An arginine in a loop near the C-terminus marks this site on the target, a cupin type-1 domain-containing protein. The site also takes in a helix and a proline-containing loop near the N-terminus. The starting design is a three-helix minibinder of 65 residues.

Target sequence: MSEVGPRLETLTLKPNGNAPNSRFPVLIYRGAIKTDPRVDLADVIEATFRRNNWLNNWREPAVYNYYHYHSTTHEVLGFARGYSNLRLGGEGGPELTLSAGDVLVMPAGVSHIQIGESNDLFIVGGYPDGRSWDLVRDDQASDAETRDAILRIATLPIPDRDPVTGEAMELWRQAPRSYGIE

Starting design: MSPTRRRMFRRMFRELMQVIEEIRENPNGDGEERERLIRRMRRLMRRLQAKFPEEEILEMLRKLV

All structures and outcomes here come from prediction, and none has been measured. Each mutant is built on the best design so far, the current lead, and compared with it. Mutated residues belong to the binder, and the partners they contact belong to the target.

The first mutant combines R24K, Q49M and L61M. Arg24 hydrogen-bonds to the backbone of target Ala154 and Arg177, Gln49 grazes Arg147, and Leu61 rests on Arg147 and Ile150. Predicted binding is sharply reduced. Both methionines pack against the target helix, but Lys24 makes neither hydrogen bond, perhaps because its amine cannot bridge acceptors as a guanidinium group can.

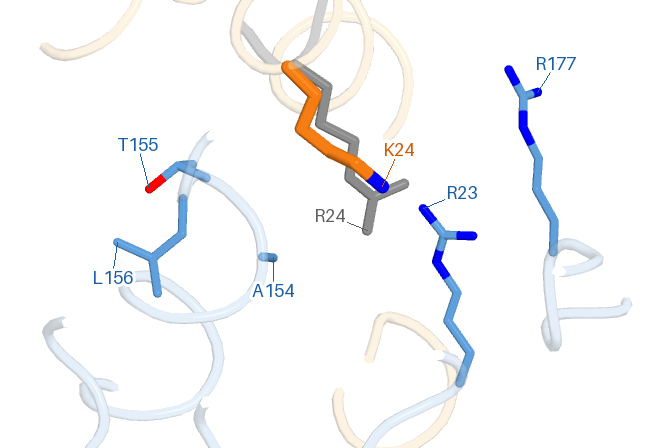
R24K near target Ala154, Thr155 and Arg177, with the old side chain gray, the new one orange and target residues blue. Each close-up shows one of several predicted models, with close polar atoms joined by dashes; a bond that most other predictions lack is treated as absent in the text.

Mutant 2 carries R34I, L58I, L61E and V65L. Arg34 bonds to the backbone of target Thr155, both leucines lie along the target helix, and Val65 touches Ile150, Ile153 and Ala154. The modelled interface deteriorates severely, leaving no reliable placement. A carboxylate beside nonpolar Ile150 is one plausible cause.

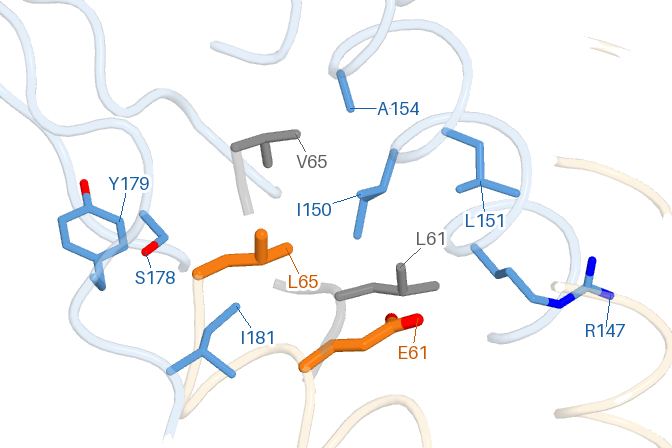
V65L and L61E near target Arg147, Ile150 and Ala154, with the mutant overlaid on the earlier pose.

In mutant 3, E21Q, I23H and L58K replace a salt bridge to target Arg177, a contact with Thr155 and packing on Asp143, Thr146 and Arg147, respectively. The set is computed to be highly unfavorable, and its docking is uncertain. Removing an acid and adding a base may suit this arginine-bearing surface poorly.

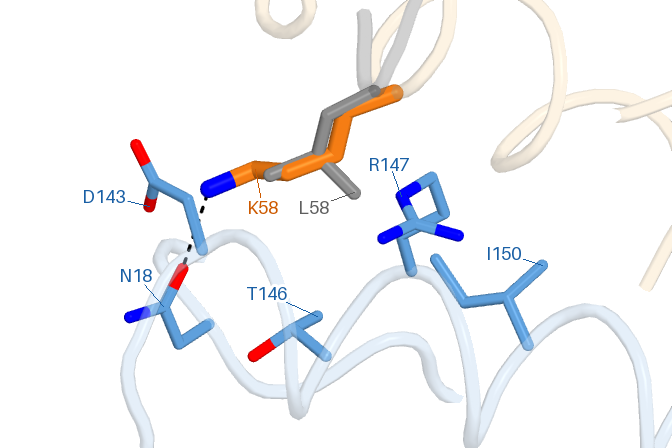
L58K near target Asp143, Thr146 and Arg147.

Mutant 4 joins E21Q to R10I, R34M and R62G. Besides the Glu21 salt bridge, these positions supply hydrogen bonds to target Glu182, Thr155, Gly17 and Asn18. Predicted binding falls steeply. No dependable pose emerges, possibly because so many polar anchors disappear together.

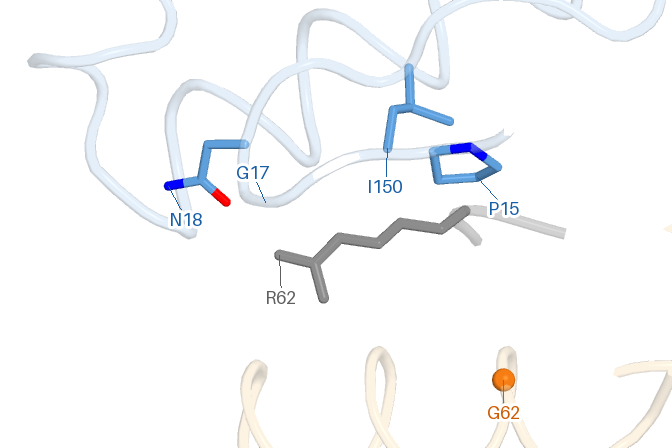
R62G near target Pro15, Gly17 and Asn18, with the mutant overlaid on the earlier pose.

Mutant 5 introduces I20V, E21Y and E25D. Ile20 sits on target Ala154, and both glutamates pair with Arg177. The modelled interface improves, and all three mutations enter the current lead. Val20 retains Ala154 and Asp25 only brushes Arg177, while Tyr21 lies against Arg177 and hydrogen-bonds to Ser178. An aromatic face against the arginine may more than repay the lost salt bridges.

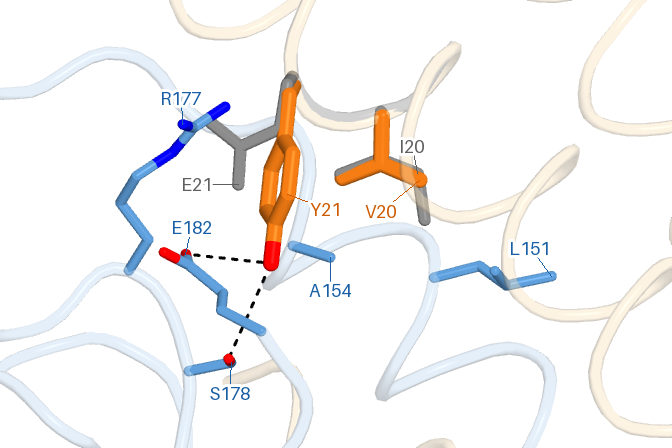
E21Y and I20V near target Ala154, Arg177 and Ser178.

Q49D, R62V and V65Q make up mutant 6. Gln49 contacts target Arg147, Arg62 contacts Pro15, and Val65 fits against Ile150, Ile153 and Ala154. The combination is expected to reduce affinity greatly. Asp49 gains a salt bridge to Arg147 and Val62 keeps Pro15, but Gln65 leaves Ile153 and Ala154, and binder Arg24 and Arg34 lose hydrogen bonds. An amide probably fits this nonpolar patch poorly.

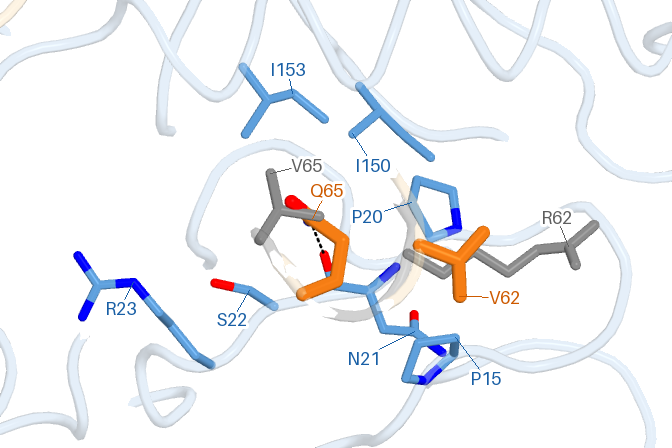
V65Q and R62V near target Pro15, Pro20, Ile150 and Ile153.

Mutant 7 contains F13N, D25H and E55D. Phe13 packs against target Ile181, Asp25 is at the edge of Arg177, and Glu55 has no consistent partner. Predicted binding is reduced. His25 reaches Ile158 and the Arg173 backbone, but neither Asn13 nor Asp55 holds a contact. Lost nonpolar packing, and hydrogen bonds lost by binder Tyr21 and Arg24, may outweigh the gain.

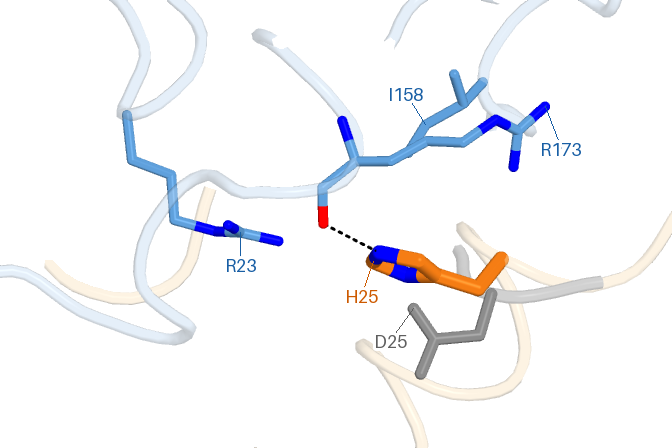
D25H near target Ile158 and Arg173, with the old binder overlaid on the new pose.

Mutant 8 brings M17F, E54K and R62Y. Met17 touches target Ile181, Glu54 forms a salt bridge with Arg147, and Arg62 touches Pro15. These mutations are expected to enhance affinity, and the mutant becomes the current lead. Phe17 covers Ser178, Tyr179 and Gly180, while Tyr62 spans Pro15, Pro20, Thr146 and Ile150. Lys54 loses contact, so the broad packing of the two rings is the likelier benefit.

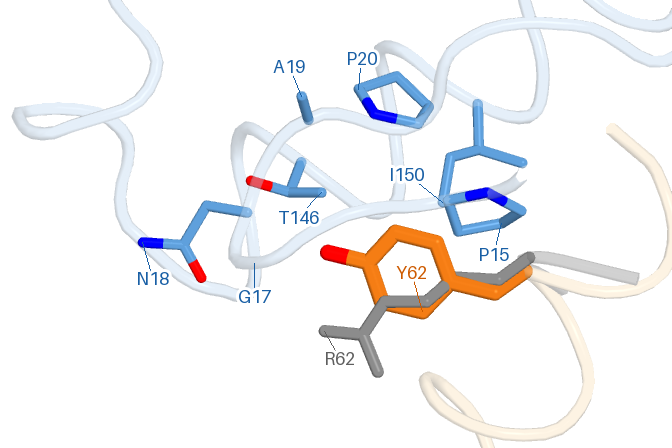
R62Y near target Pro15, Pro20, Thr146 and Ile150.

In mutant 9 the mutations are Y21I, R24Q and L64I. Tyr21 engages target Arg177 and Ser178, Arg24 lies on Phe24, Thr155 and Ile158, and Leu64 meets Ala154. The result is computed to be unfavorable. Gln24 hydrogen-bonds to Ala154 and Arg177, and Ile64 adds Ile150. However, Ile21 cannot reproduce the tyrosine's bond to Ser178 and binder Val20 loses its packing, which may tip the balance.

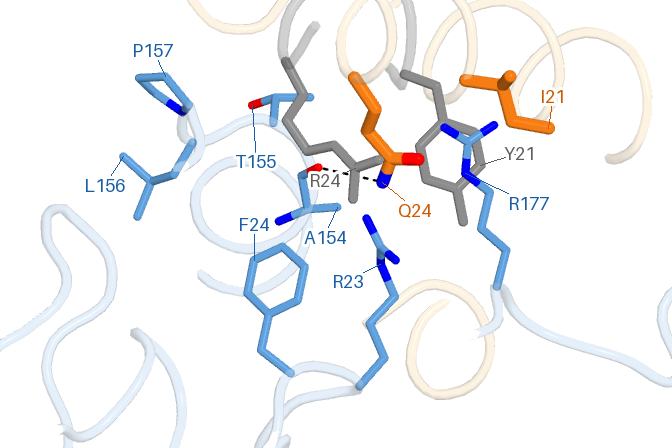
R24Q and Y21I near target Ala154, Thr155 and Arg177.

Mutant 10 has P27S, Y62A, K63N and V65L. Pro27 touches target Pro157, Tyr62 bridges the N-terminal loop and the helix, Lys63 contacts Arg23, Ser178 and Glu182, and Val65 rests on Pro20 and Ile153. Predicted binding drops markedly. Ser27 keeps Pro157, Asn63 keeps Arg23 and Leu65 broadens its packing, but Ala62 reaches only Pro15, presumably leaving the ring's space unfilled.

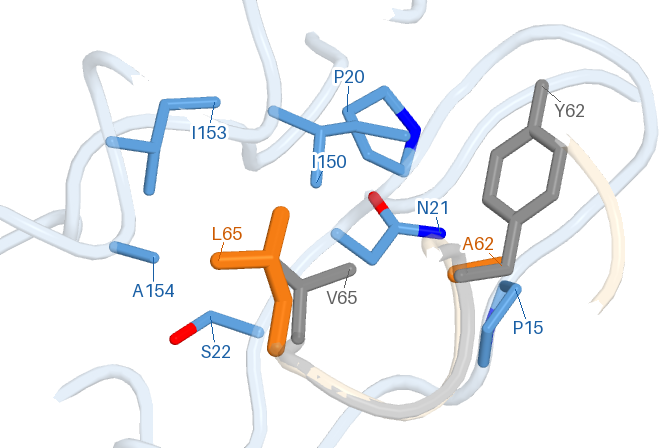
V65L and Y62A near target Pro15, Pro20, Ile150 and Ile153.

Mutant 11 repeats Y62A and V65L with K63M, altering the same contacts apart from that with target Pro157. The modelled interface again deteriorates greatly. Met63 packs on Tyr179, and Ala62 and Leu65 behave as before. This implicates the shared pair of mutations without separating them.

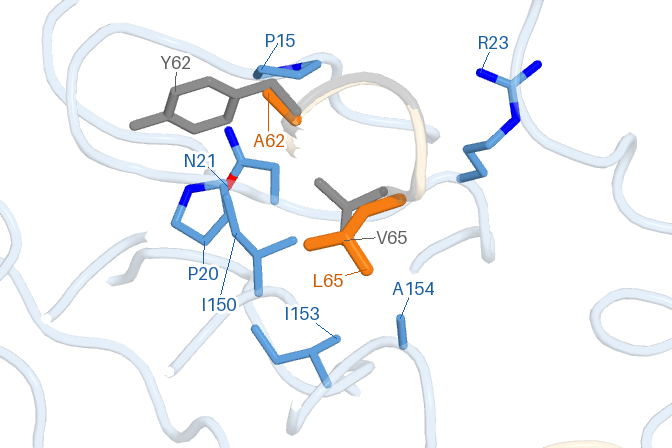
V65L and Y62A near target Pro15, Pro20, Arg23 and Ile150.

Mutant 12 combines R24K, D25N, L58M and L61E. Arg24 lies across target Phe24, Thr155 and Ile158, Asp25 now pairs with Arg177, and both leucines pack against Arg147. A large loss of affinity is predicted, and the binder shifts. Lys24 keeps only Thr155, Asn25 disengages, and Met58 and Glu61 both leave Arg147. The leucines may help fix the binder's third helix in place.

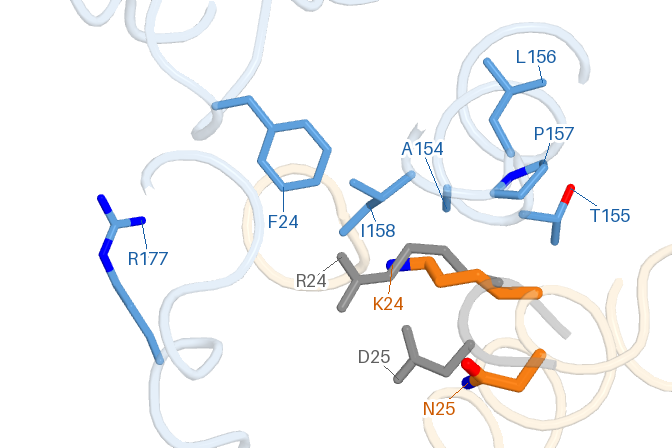
R24K and D25N near target Thr155, Ile158 and Arg177.

F17L, Y21W and M41F define mutant 13. Phe17 and Tyr21 together cover target residues 177 to 180, while Met41 skims Leu151 and Thr155. The set is computed to be strongly unfavorable. Phe41 packs on Leu151, but Leu17 contacts Ile181 instead and Trp21 holds only Arg177. This loop seems to need a particular shape and hydrogen bond more than bulk.

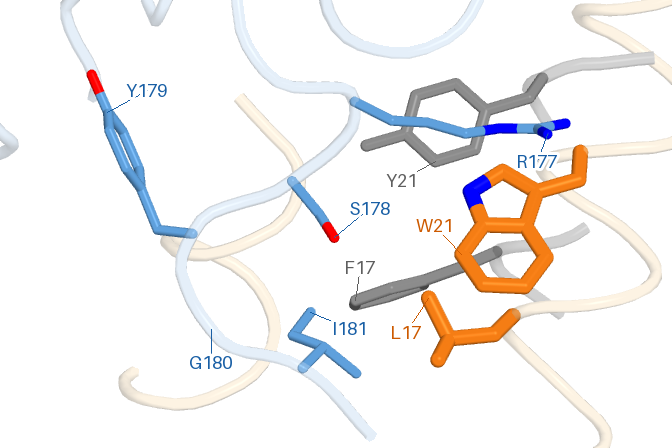
Y21W and F17L beside target residues Arg177 to Ile181.

Mutant 14 applies F17M, Y21E and Y62R, restoring starting residues in place of the rings on the target's C-terminal loop and beside Pro15 and Pro20. Predicted binding is greatly reduced. Met17 and Glu21 make only glancing contacts, and Arg62 reaches Pro15 and Gly17 but not the helix. The rings therefore appear important as a group.

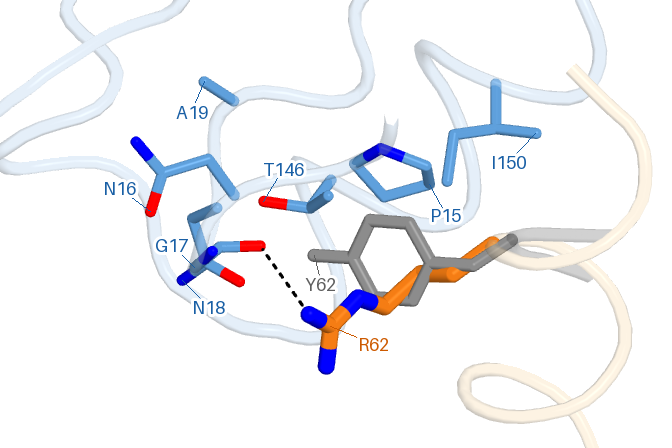
Y62R near target Pro15, Gly17, Thr146 and Ile150.

Mutant 15 carries R24F, D25E, Y62S and L64E. Arg24 packs around target Thr155, Asp25 pairs with Arg177, Tyr62 joins loop to helix, and Leu64 touches Ala154. The modelled interface deteriorates substantially. The new phenylalanine packs widely, Glu25 keeps the salt bridge and Glu64 bonds to the Tyr179 backbone. Ser62, like alanine, reaches only Pro15, a likely contributor to the loss.

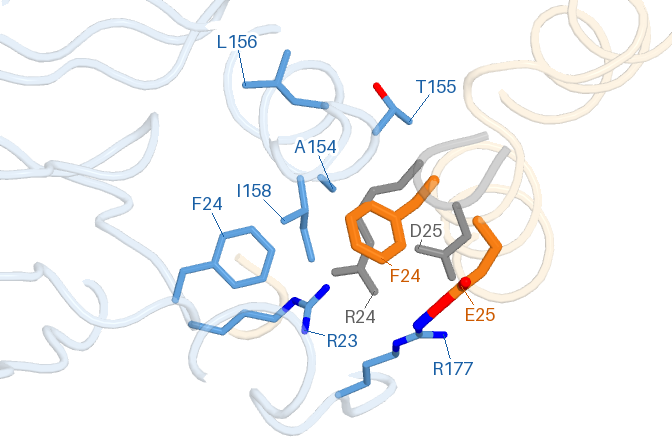
R24F and D25E near target Phe24, Thr155, Ile158 and Arg177.

Mutant 16 introduces F17Y, I23Y and K63R. Phe17 covers target Ser178 to Gly180, Ile23 meets Thr155, and Lys63 contacts Arg23, Ser178 and Glu182. The mutations are expected to reduce affinity considerably. Tyr23 keeps Thr155 and Arg63 bonds to Tyr179 and Gly180, but Tyr17 moves to Ile181 and binder Val20 loses its packing. The larger side chains may crowd the first helix out of position.

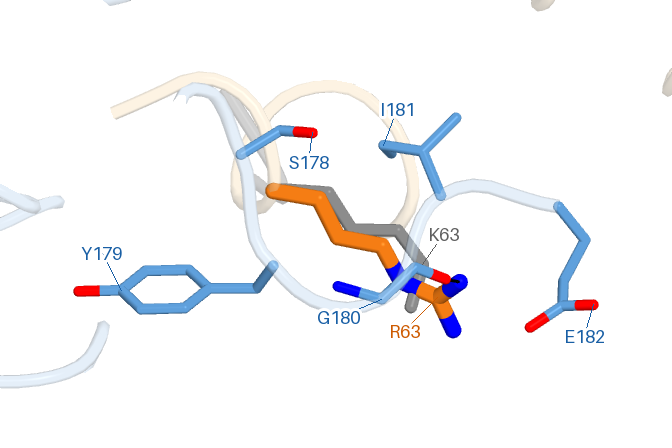
K63R near target Ser178, Tyr179 and Gly180.

Mutant 17 consists of R10E, R24A, Q49R and E59K. Arg10 pairs with target Glu182, Arg24 packs around Thr155 close to positively charged Arg177, Gln49 grazes Arg147, and Glu59 has no regular partner. Predicted binding is improved, making this the current lead. Glu10 touches Ile181, Ala24 keeps Thr155, and Lys59 stays free. Removing charge and bulk near Arg177 may help, but Arg49 now packs against like-charged Arg147, so the contacts explain the gain only partly.

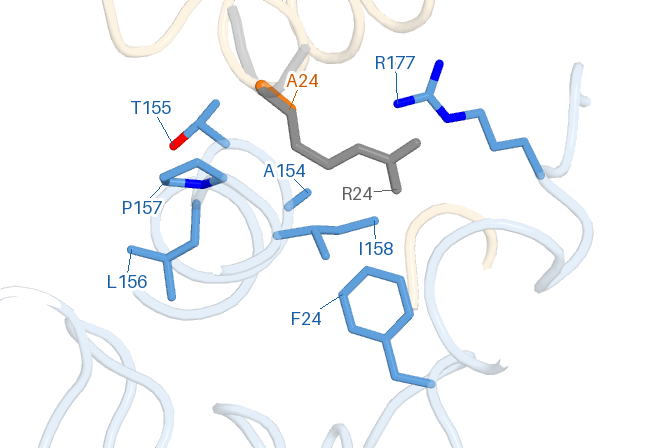
R24A near target Phe24, Thr155 and Arg177.

Mutant 18 combines E10R, M60Q, Y62F and K63H. Glu10 touches target Ile181, Met60 touches Gly180, Tyr62 occupies its site between loop and helix, and Lys63 skims Ser178 and Gly180. Predicted binding is essentially unchanged, so the current lead stands. Arg10 and Gln60 contact Ile181, and His63 stays marginal. Phe62 reproduces the tyrosine's packing, suggesting that the ring matters more than the hydroxyl.

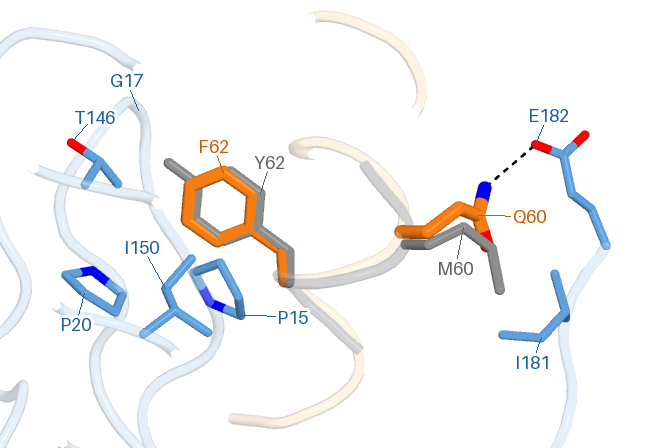
Y62F and M60Q near target Pro15, Pro20, Ile150 and Ile181.

The best design overall is mutant 17, which accumulates the mutations of mutants 5, 8 and 17. Its interface is confidently modelled, and its predicted binding is far better than that of the starting design.

Final design: MSPTRRRMFERMFRELFQVVYEIADNPNGDGEERERLIRRMRRLMRRLRAKFPKEEILKMLYKLV

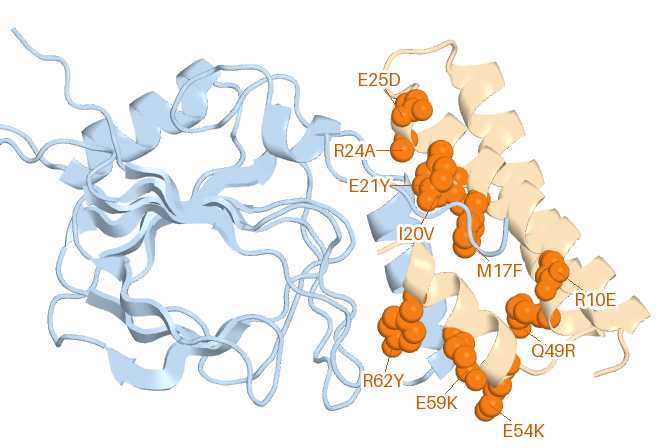
The final complex, with the target pale blue, the binder pale orange and side chains that differ from the start as orange spheres.

For this target, the predictions favor aromatic residues at three binder positions, although no mutation is tested alone. Phenylalanine at 17 covers target Ser178 to Gly180, tyrosine at 21 packs on Arg177 and bonds to the Ser178 backbone, and tyrosine or phenylalanine at 62 spans Pro15, Pro20, Thr146 and Ile150. Around these, the models favor compact nonpolar residues along the target helix: binder Val20, Ile23 and Ala24 near Thr155, Leu58 and Leu61 on Arg147, Leu64 on Ile150 and Ala154, and Val65 on Ile153. An aspartate at 25 complements target Arg177.

The predictions argue against small residues at binder position 62, charges at 58 or 61, lysine at 24, anything tried in place of Val65, and even close analogues of Phe17 and Tyr21. Shape fit appears to count for more than added salt bridges, which do not rescue mutants that lose packing elsewhere.